Scientist: The binder covers a surface made largely of strands on a type II toxin-antitoxin system PemK/MazF family toxin from Nocardia.

The target sequence is: MLILGRVERIVLVVGHDTVSESRNDVLCVQVQQAAGKESLLAVHVSSPVEGFARAVTVAPIPKTSFVEQLGQLDAMVMEQVDTALRATLDL

The starting binder is: SSPAERAAFVRLAREVARRAEAGELRAFFSDPENRRRFDEMQREHVRVRRARGGVSESSVPPNGIYRISEEGSFESLEQFLAYVRSSIRTLSQ

A model of the two together, with the target as the first chain:
């Protein structure tokens, strides 16, 4: 039986802070245990959680959905995510 | 929420877990009132988690990693029961 409800996920915020402050949503990518089919567009994350930030999962997430901050990525890993996003978006 | 409201939500969560273990979830949720009460419990669970987690609504750092709670579907009975048991722990504190 498929049960609808509220489920928990891990995300990385990728949206610009200035834009995010003026909106109800924030652009995020999911951090999943598997890199998925497009592994070249997934960035390995080892801290604060273990997983893959998958650029193809970019989507707006309502601010009211956020329940807990787990940490931040360092700038070098975030640069890899930015690169994957540009590639995913053909920019 | 008041202590009485949280206690009522805990009783609901325990009943949902019992009905899930008995294979009776379809029957339980066929009643719209039970669906409504469960949705209310889920909203309270999120509210309590946010308050205890200290999440700011005004600004979210660009490179932050977060746990989120969003509408979706549970992929298995095991996942559903884990969520319901987590709700019992959270709302019982």
């Amino acid at each position: 039986m498929l049960i609808l409800g509220r489920v928990e996920r891990i995300v990385l915020v990728v949206g610009h802070d200035t834009v995010s402050e003026s909106r109800n949503d924030v652009l995020c990518v999911q951090v999943q245990q598997a890199a998925g089919k497009e592994s070249l567009l997934a960035v390995h994350v080892s801290s604060p959680v273990e997983g893959f930030a998958r650029a193809v999962t970019v989507a707006p997430i309502p601010k009211t959905s956020f329940v807990e901050q787990l940490g931040q990525l360092d700038a070098m890993v975030m640069e890899q995510v930015d690169t994957a996003l540009r590639a995913t978006l053909d920019l | 929420s008041s202590p009485a409201e949280r206690a009522a939500f805990v009783r609901l969560a325990r009943e949902v877990a019992r009905r899930a273990e008995a294979g009776e979830l379809r029957a339980f949720f066929s009643d719209p009132e039970n669906r409504r009460r469960f949705d209310e419990m889920q909203r309270e669970h999120v509210r309590v988690r946010r308050a205890r987690g200290g999440v700011s609504e005004s600004s979210v750092p660009p490179n932050g990693i977060y746990r989120i709670s969003e509408e979706g579907s549970f992929e298995s009975l095991e996942q559903f029961l884990a969520y319901v048991r987590s709700s019992i722990r959270t709302l019982s504190q």

How do they fit together?

Colleague: A binder strand pairs its backbone with the target's strands, while nearby helices and loops add side-chain contacts. All the structures and binding effects we discuss are predictions, with no measurements behind them.

Scientist: The first candidate has leucine in place of Pro61, a binder loop residue that only grazes target Val13, Gln69 and Gln72. What happens?

Colleague: It outperforms the start in silico and becomes the working design. Leu61 rests against target Gln69, and binder Gly53 gains a backbone hydrogen bond to the same residue. Leucine's reach and freer backbone may help the loop settle.

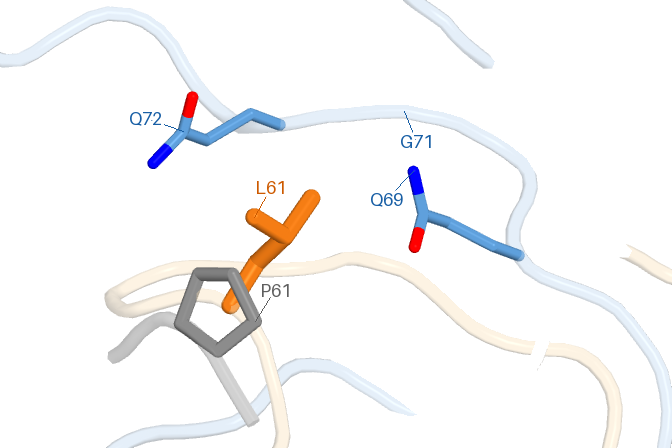
Leucine in place of Pro61 near target Gln69, Gly71 and Gln72, with the old side chain gray, the new one orange and target residues blue. These views use one predicted model apiece and draw its polar contacts as dashes; a bond that most other predictions lack is treated as absent in the text.

Scientist: What about histidine in place of Ile68? That strand residue pairs with target Arg9 and lies against Val11, Ile61, Ser65 and Phe66.

Colleague: The modelled interaction gets weaker, so isoleucine stays. Histidine keeps those contacts and adds a hydrogen bond to target Ser65. Perhaps burying a polar ring in this largely hydrophobic patch costs more than the bond returns.

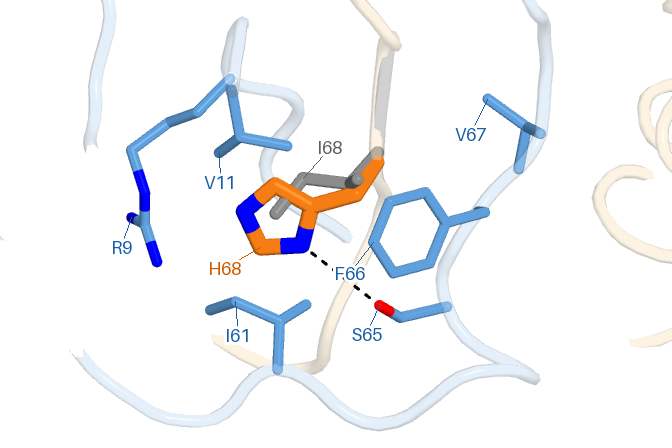
Histidine in place of Ile68, among target Val11, Ile61, Ser65 and Phe66.

Scientist: And valine in place of Arg67, a strand residue that forms a salt bridge with target Glu68 and touches Glu8, Ile10, Val67 and Leu70?

Colleague: Predicted binding is about the same, and arginine stays. Valine loses the salt bridge but still touches target Glu8 and Leu70 and preserves the backbone pairing, which may matter more here than charge.

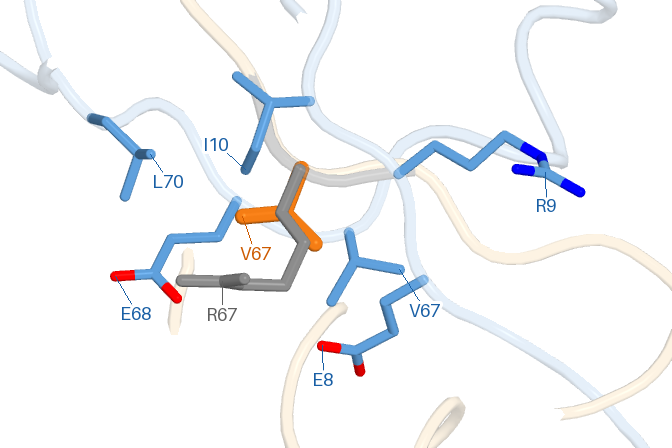
Valine in place of Arg67, beside target Glu8, Glu68 and Leu70.

Scientist: How does alanine in place of Ser58 fare? The binder's loop backbone there hydrogen-bonds to target Lys63.

Colleague: It makes little difference in silico and isn't kept. Alanine has no lasting target contact, but the backbone of binder Ser59 picks up target Lys63, possibly compensating.

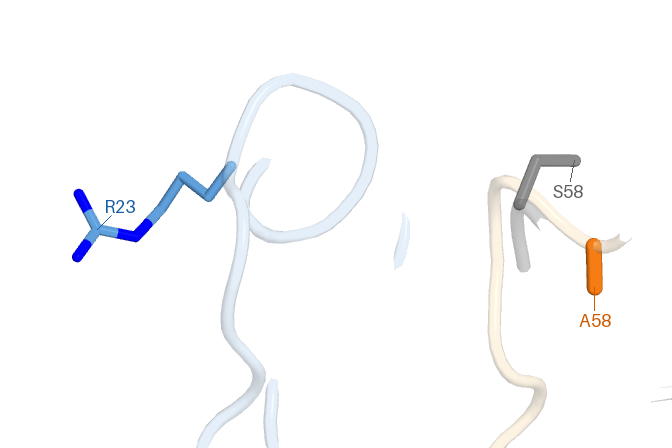
Alanine in place of Ser58, shown with target Arg23.

Scientist: Binder Asn63, also in the loop, pairs with the backbone of target Leu73 and touches Met78. What does arginine in place of Asn63 do?

Colleague: The prediction hardly moves, so asparagine remains. Arginine gives up that pairing for a hydrogen bond to target Val14's backbone and a salt bridge with Asp82, apparently an even trade.

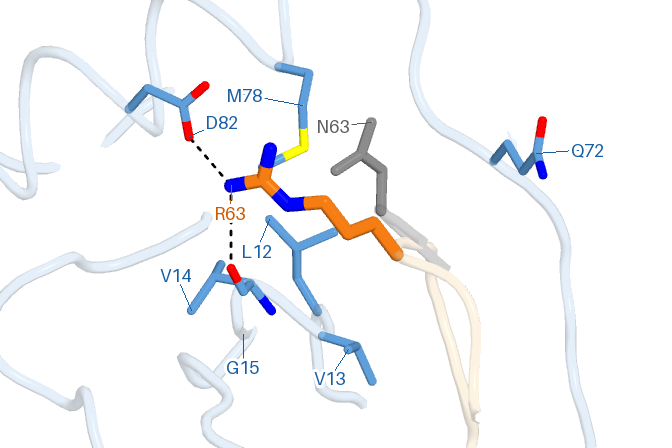
Arginine in place of Asn63, near target Val14, Met78 and Asp82.

Scientist: Next is valine in place of Ile65, whose side chain reaches from the strand to target Leu12, Pro48, Leu70 and Leu73.

Colleague: That mutation is expected to hurt, and it is dropped. The backbone pairing holds, but the shorter valine no longer reaches target Leu12, probably leaving this hydrophobic pocket underfilled.

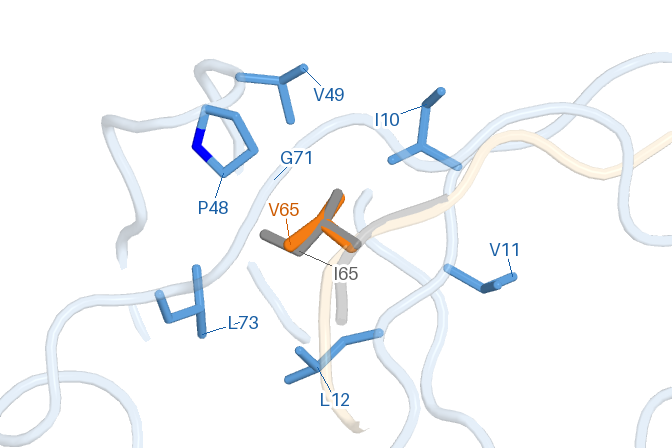
Valine in place of Ile65, among target Leu12, Pro48 and Leu73.

Scientist: What of valine in place of Arg50? From the binder's third helix, arginine hydrogen-bonds to the backbone of target Lys63 and Phe66 and leans on Thr64 and Val67.

Colleague: This candidate underperforms in silico, so Arg50 stays. Valine merely brushes target Phe66 and Val67. The position seems to need a long side chain that donates hydrogen bonds to backbone carbonyls.

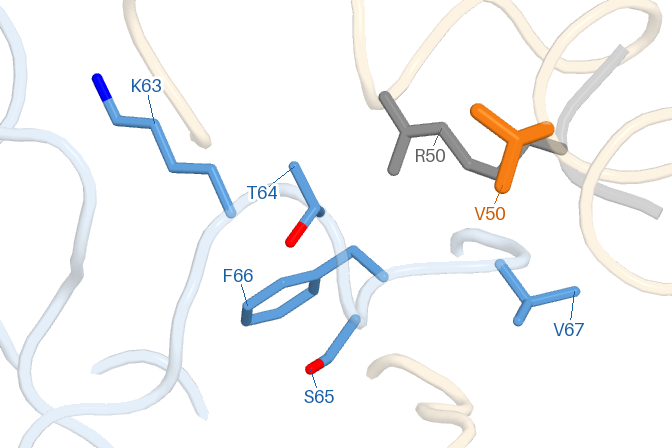
Valine in place of Arg50, facing target Lys63 through Val67.

Scientist: Then comes leucine in place of Ser69. This strand serine hydrogen-bonds to target Arg6, pairs with Ser65 and touches Val67.

Colleague: The modelled interaction gets much weaker, and serine stays. No reliable bound arrangement emerges, so leucine's contacts are unknown. Its bulk may crowd a spot suited to a small polar group.

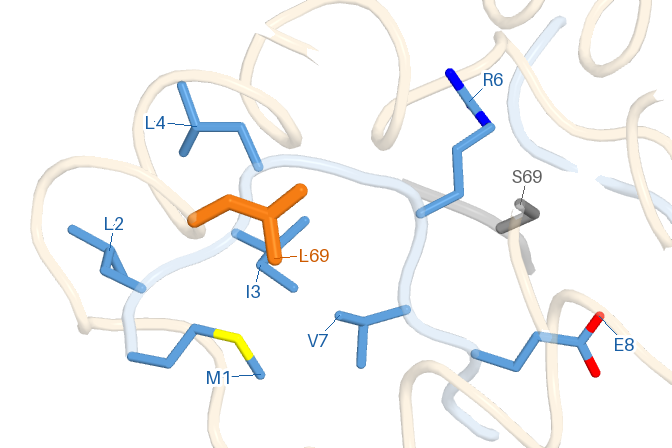
Leucine in place of Ser69, overlaid on the earlier design's pose near target Arg6, Val7 and Glu8.

Scientist: Another candidate combines serine in place of Gly53 with arginine in place of Glu71. Gly53, in the third helix, bonds to target Gln69's backbone, while strand residue Glu71 skims target Gly5 and Arg6.

Colleague: Together they are expected to help, and both enter the working design. Ser53 hydrogen-bonds to target Val67's backbone and touches Glu68, whereas Arg71 remains peripheral. The new hydroxyl is a plausible contributor, but the pair doesn't isolate either mutation.

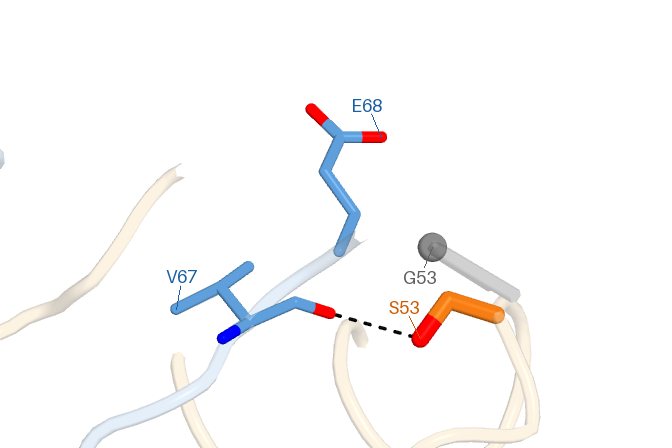
Serine in place of Gly53, beside target Val67 and Glu68.

Scientist: What about arginine in place of Tyr66 with valine in place of Ile68? On the strand, tyrosine contacts target Val13, Phe66 and Gln69, and isoleucine fills the patch around target Val11 and Ile61.

Colleague: The pair underperforms by a wide margin in silico, and neither is kept. Arg66 hydrogen-bonds to target Gln69 but loses Val13, while Val68 loses target Ile61. Backbone pairing survives, so reduced hydrophobic packing is the likely cause, though each mutation's share is unclear.

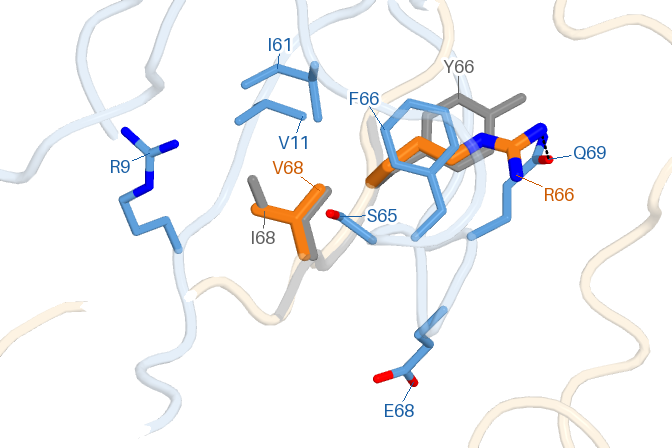
Arginine in place of Tyr66 and valine in place of Ile68, near target Val11, Ile61, Phe66 and Gln69.

Scientist: And asparagine in place of Arg71, which makes only glancing contact with target Gly5 and Arg6?

Colleague: Expected binding is essentially unchanged, so Arg71 carries on. Asparagine adds a hydrogen bond to target Arg6, but at the interface's edge that may simply replace a bond to water.

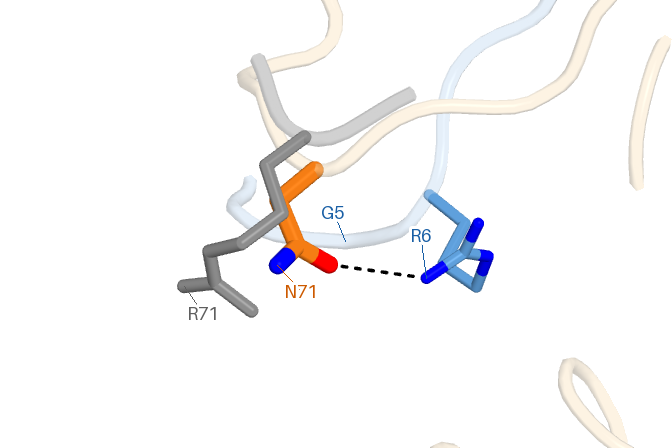
Asparagine in place of Arg71, beside target Gly5 and Arg6.

Scientist: How about glutamine in place of Ser69, the strand residue hydrogen-bonded to target Arg6 and Ser65?

Colleague: It weakens the modelled interaction and is set aside. Glutamine lies against target Arg6, Glu8 and Val67 and still pairs with Ser65, but the hydrogen bonds to Arg6 disappear. Taken with leucine, this suggests that serine's small size matters and polarity alone isn't enough.

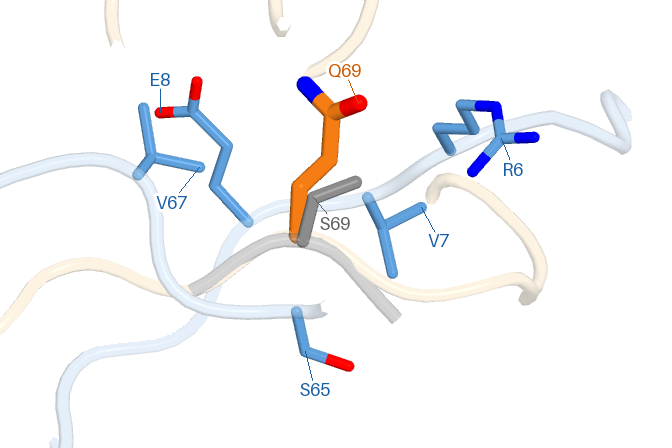
Glutamine in place of Ser69, among target Arg6, Glu8, Ser65 and Val67.

Scientist: What follows from threonine in place of Ile68, which nestles among target Arg9, Val11, Ile61, Ser65 and Phe66?

Colleague: Threonine is expected to hurt, so isoleucine remains. It keeps the backbone pairing but loses packing against target Arg9 and Ile61. As with histidine, the patch seems to prefer a fully hydrophobic side chain that fills it.

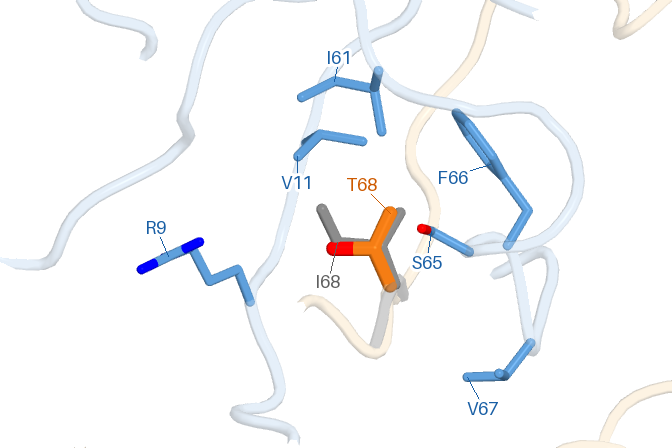
Threonine in place of Ile68, near target Arg9, Val11, Ile61 and Phe66.

Scientist: Consider methionine in place of Phe74, a loop residue that pairs with target Ile3 and touches Ile3 and Val7.

Colleague: The candidate comes out about level in silico, and phenylalanine stays. Methionine retains the contacts with target Ile3 and touches Gly5 instead of Val7. A flexible hydrophobic side chain apparently serves about as well as the ring.

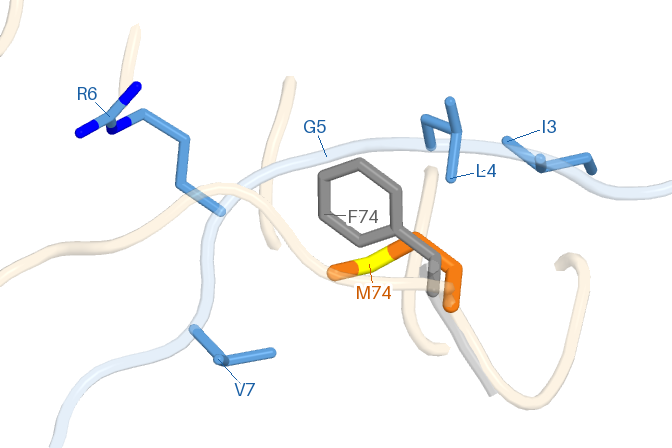
Methionine in place of Phe74 near target Ile3, Gly5 and Val7, with the old binder overlaid on the new pose.

Scientist: What about tryptophan in place of Arg49? This third-helix arginine forms salt bridges with target Glu8 and Glu68 and touches Val67.

Colleague: The modelled interaction gets weaker, so Arg49 is retained. Tryptophan rests on target Glu8 and Val67 but cannot form salt bridges, suggesting that this acidic spot favors a positive charge from the helix.

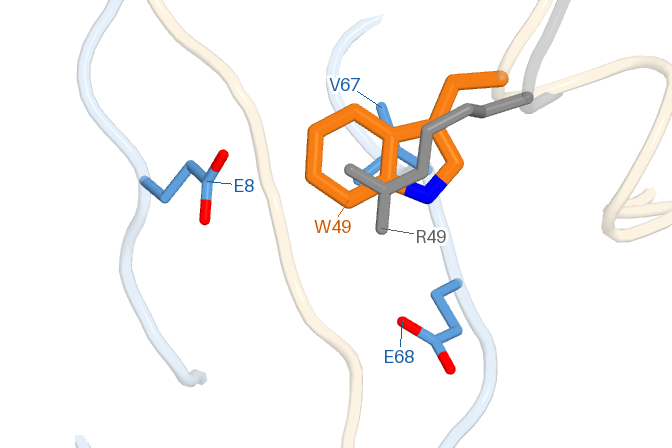
Tryptophan in place of Arg49, facing target Glu8, Val67 and Glu68.

Scientist: And alanine in place of Tyr83, which sits in the binder's fourth helix and scarcely reaches target Arg6?

Colleague: It outperforms the working design by a large margin in silico and takes over that role. Ala83 has no steady target contact, though binder Phe74 gains packing against target Leu4 and Gly5. Removing the ring may let neighbors settle, but the contacts don't explain so large a gain.

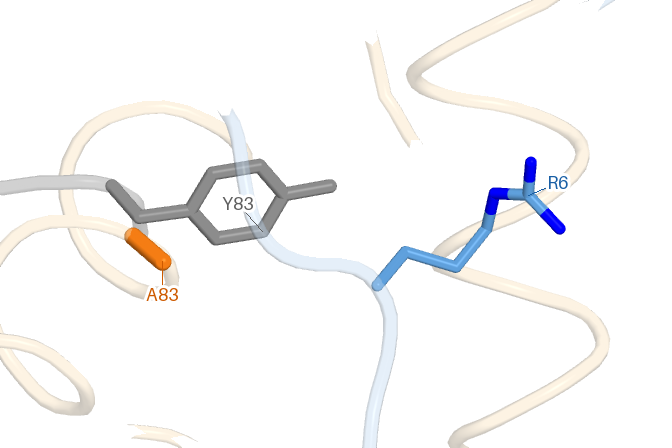
Alanine in place of Tyr83, shown with target Arg6.

Scientist: Now take methionine in place of Arg35 together with methionine in place of Phe80. Arg35, in the third helix, hydrogen-bonds to target Leu4's backbone, and Phe80, in the fourth, touches target Ile3.

Colleague: The combination is expected to hurt and isn't carried forward. Met35 hardly reaches target Leu4, while Met80 still contacts target Ile3. The lost hydrogen bond could be responsible, but so could the missing ring.

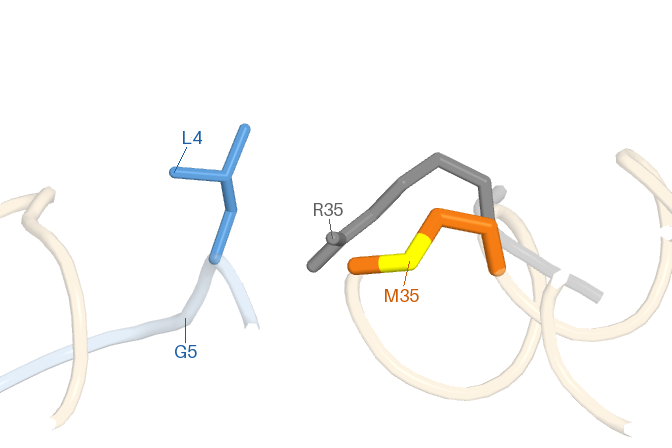
Methionine in place of Arg35, beside target Leu4 and Gly5.

Scientist: How does tyrosine in place of Arg50 do? Arginine now bonds to the backbone of target Lys63, Thr64 and Phe66 and touches Val67.

Colleague: It underperforms in silico, leaving the working design as it is. Tyrosine lies against target Lys63 and Thr64 without those hydrogen bonds. Valine lacks them too, so they probably explain the preference for arginine.

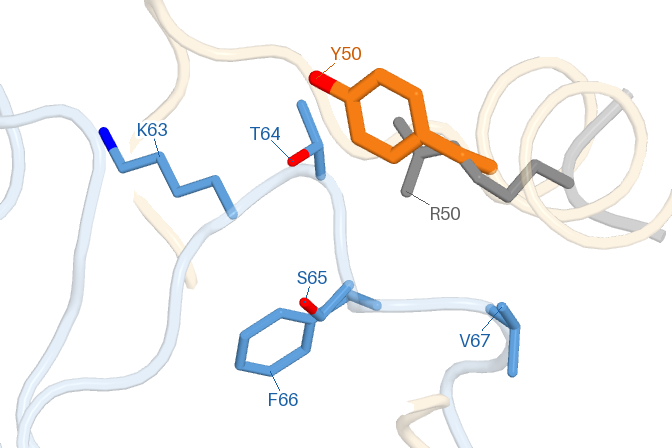
Tyrosine in place of Arg50, facing target Lys63, Thr64 and Phe66.

Scientist: What does valine in place of Arg67 do in this working design, where arginine forms salt bridges with target Glu8 and Glu68?

Colleague: Again, predicted binding barely changes, and arginine stays. Valine preserves the backbone pairing and the packing against target Glu8, Val67 and Leu70. These salt bridges seem dispensable, perhaps because binder Arg49 engages the same glutamates.

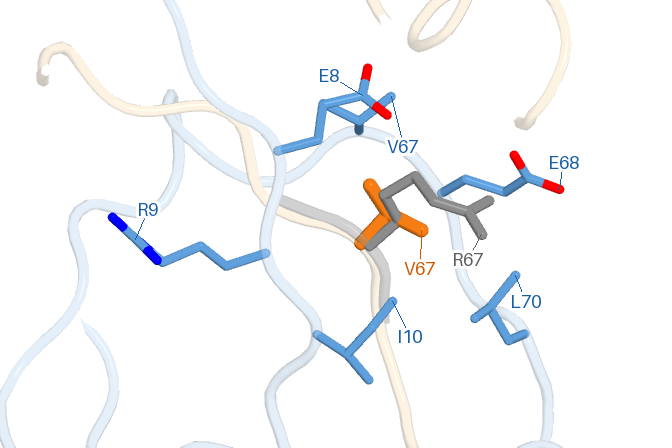
Valine in place of Arg67, near target Glu8, Val67, Glu68 and Leu70.

Scientist: Which design comes out best overall?

Colleague: The one with serine in place of Gly53, leucine in place of Pro61, arginine in place of Glu71 and alanine in place of Tyr83. It far outperforms the start in silico, and its interface is predicted with confidence.

Its sequence is: SSPAERAAFVRLAREVARRAEAGELRAFFSDPENRRRFDEMQREHVRVRRARSGVSESSVLPNGIYRISERGSFESLEQFLAAVRSSIRTLSQ

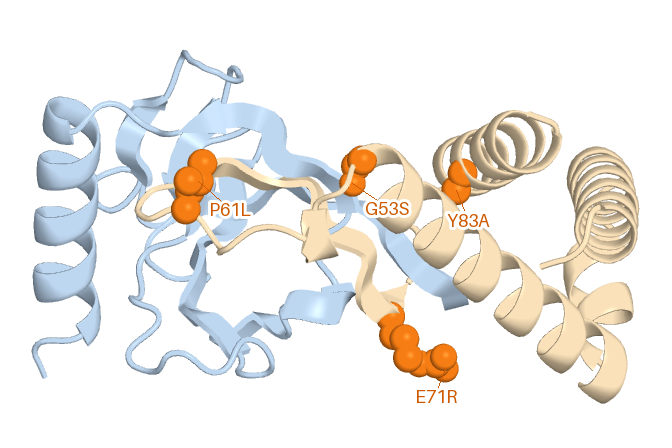
The whole final complex, with the target pale blue, the binder pale orange and side chains that differ from the start as orange spheres.

Scientist: So what does this target want from a binder?

Colleague: The predictions favor backbone pairing along binder positions 64 to 74, supported by well-fitted hydrophobic side chains. Binder Ile65 reaches target Leu12, and binder Ile68 fills the patch around target Val11, Ile61 and Phe66. Binder Tyr66 may contribute too, though its effect isn't isolated. Position 69 favors a small serine that hydrogen-bonds to target Arg6.

From the third helix, they favor Arg49 for the target's glutamates and Arg50 for its backbone carbonyls. Elsewhere in the binder, they favor leucine at 61, the Ser53 and Arg71 combination, and especially alanine over tyrosine at 83. Positions 58, 63, 67, 71 and 74 tolerate the alternatives tried.

The changes to avoid, by these predictions, are bulk at 69, a shorter side chain at 65, polarity at 68 and loss of arginine at 49 or 50. An extra hydrogen bond or salt bridge isn't by itself expected to strengthen binding.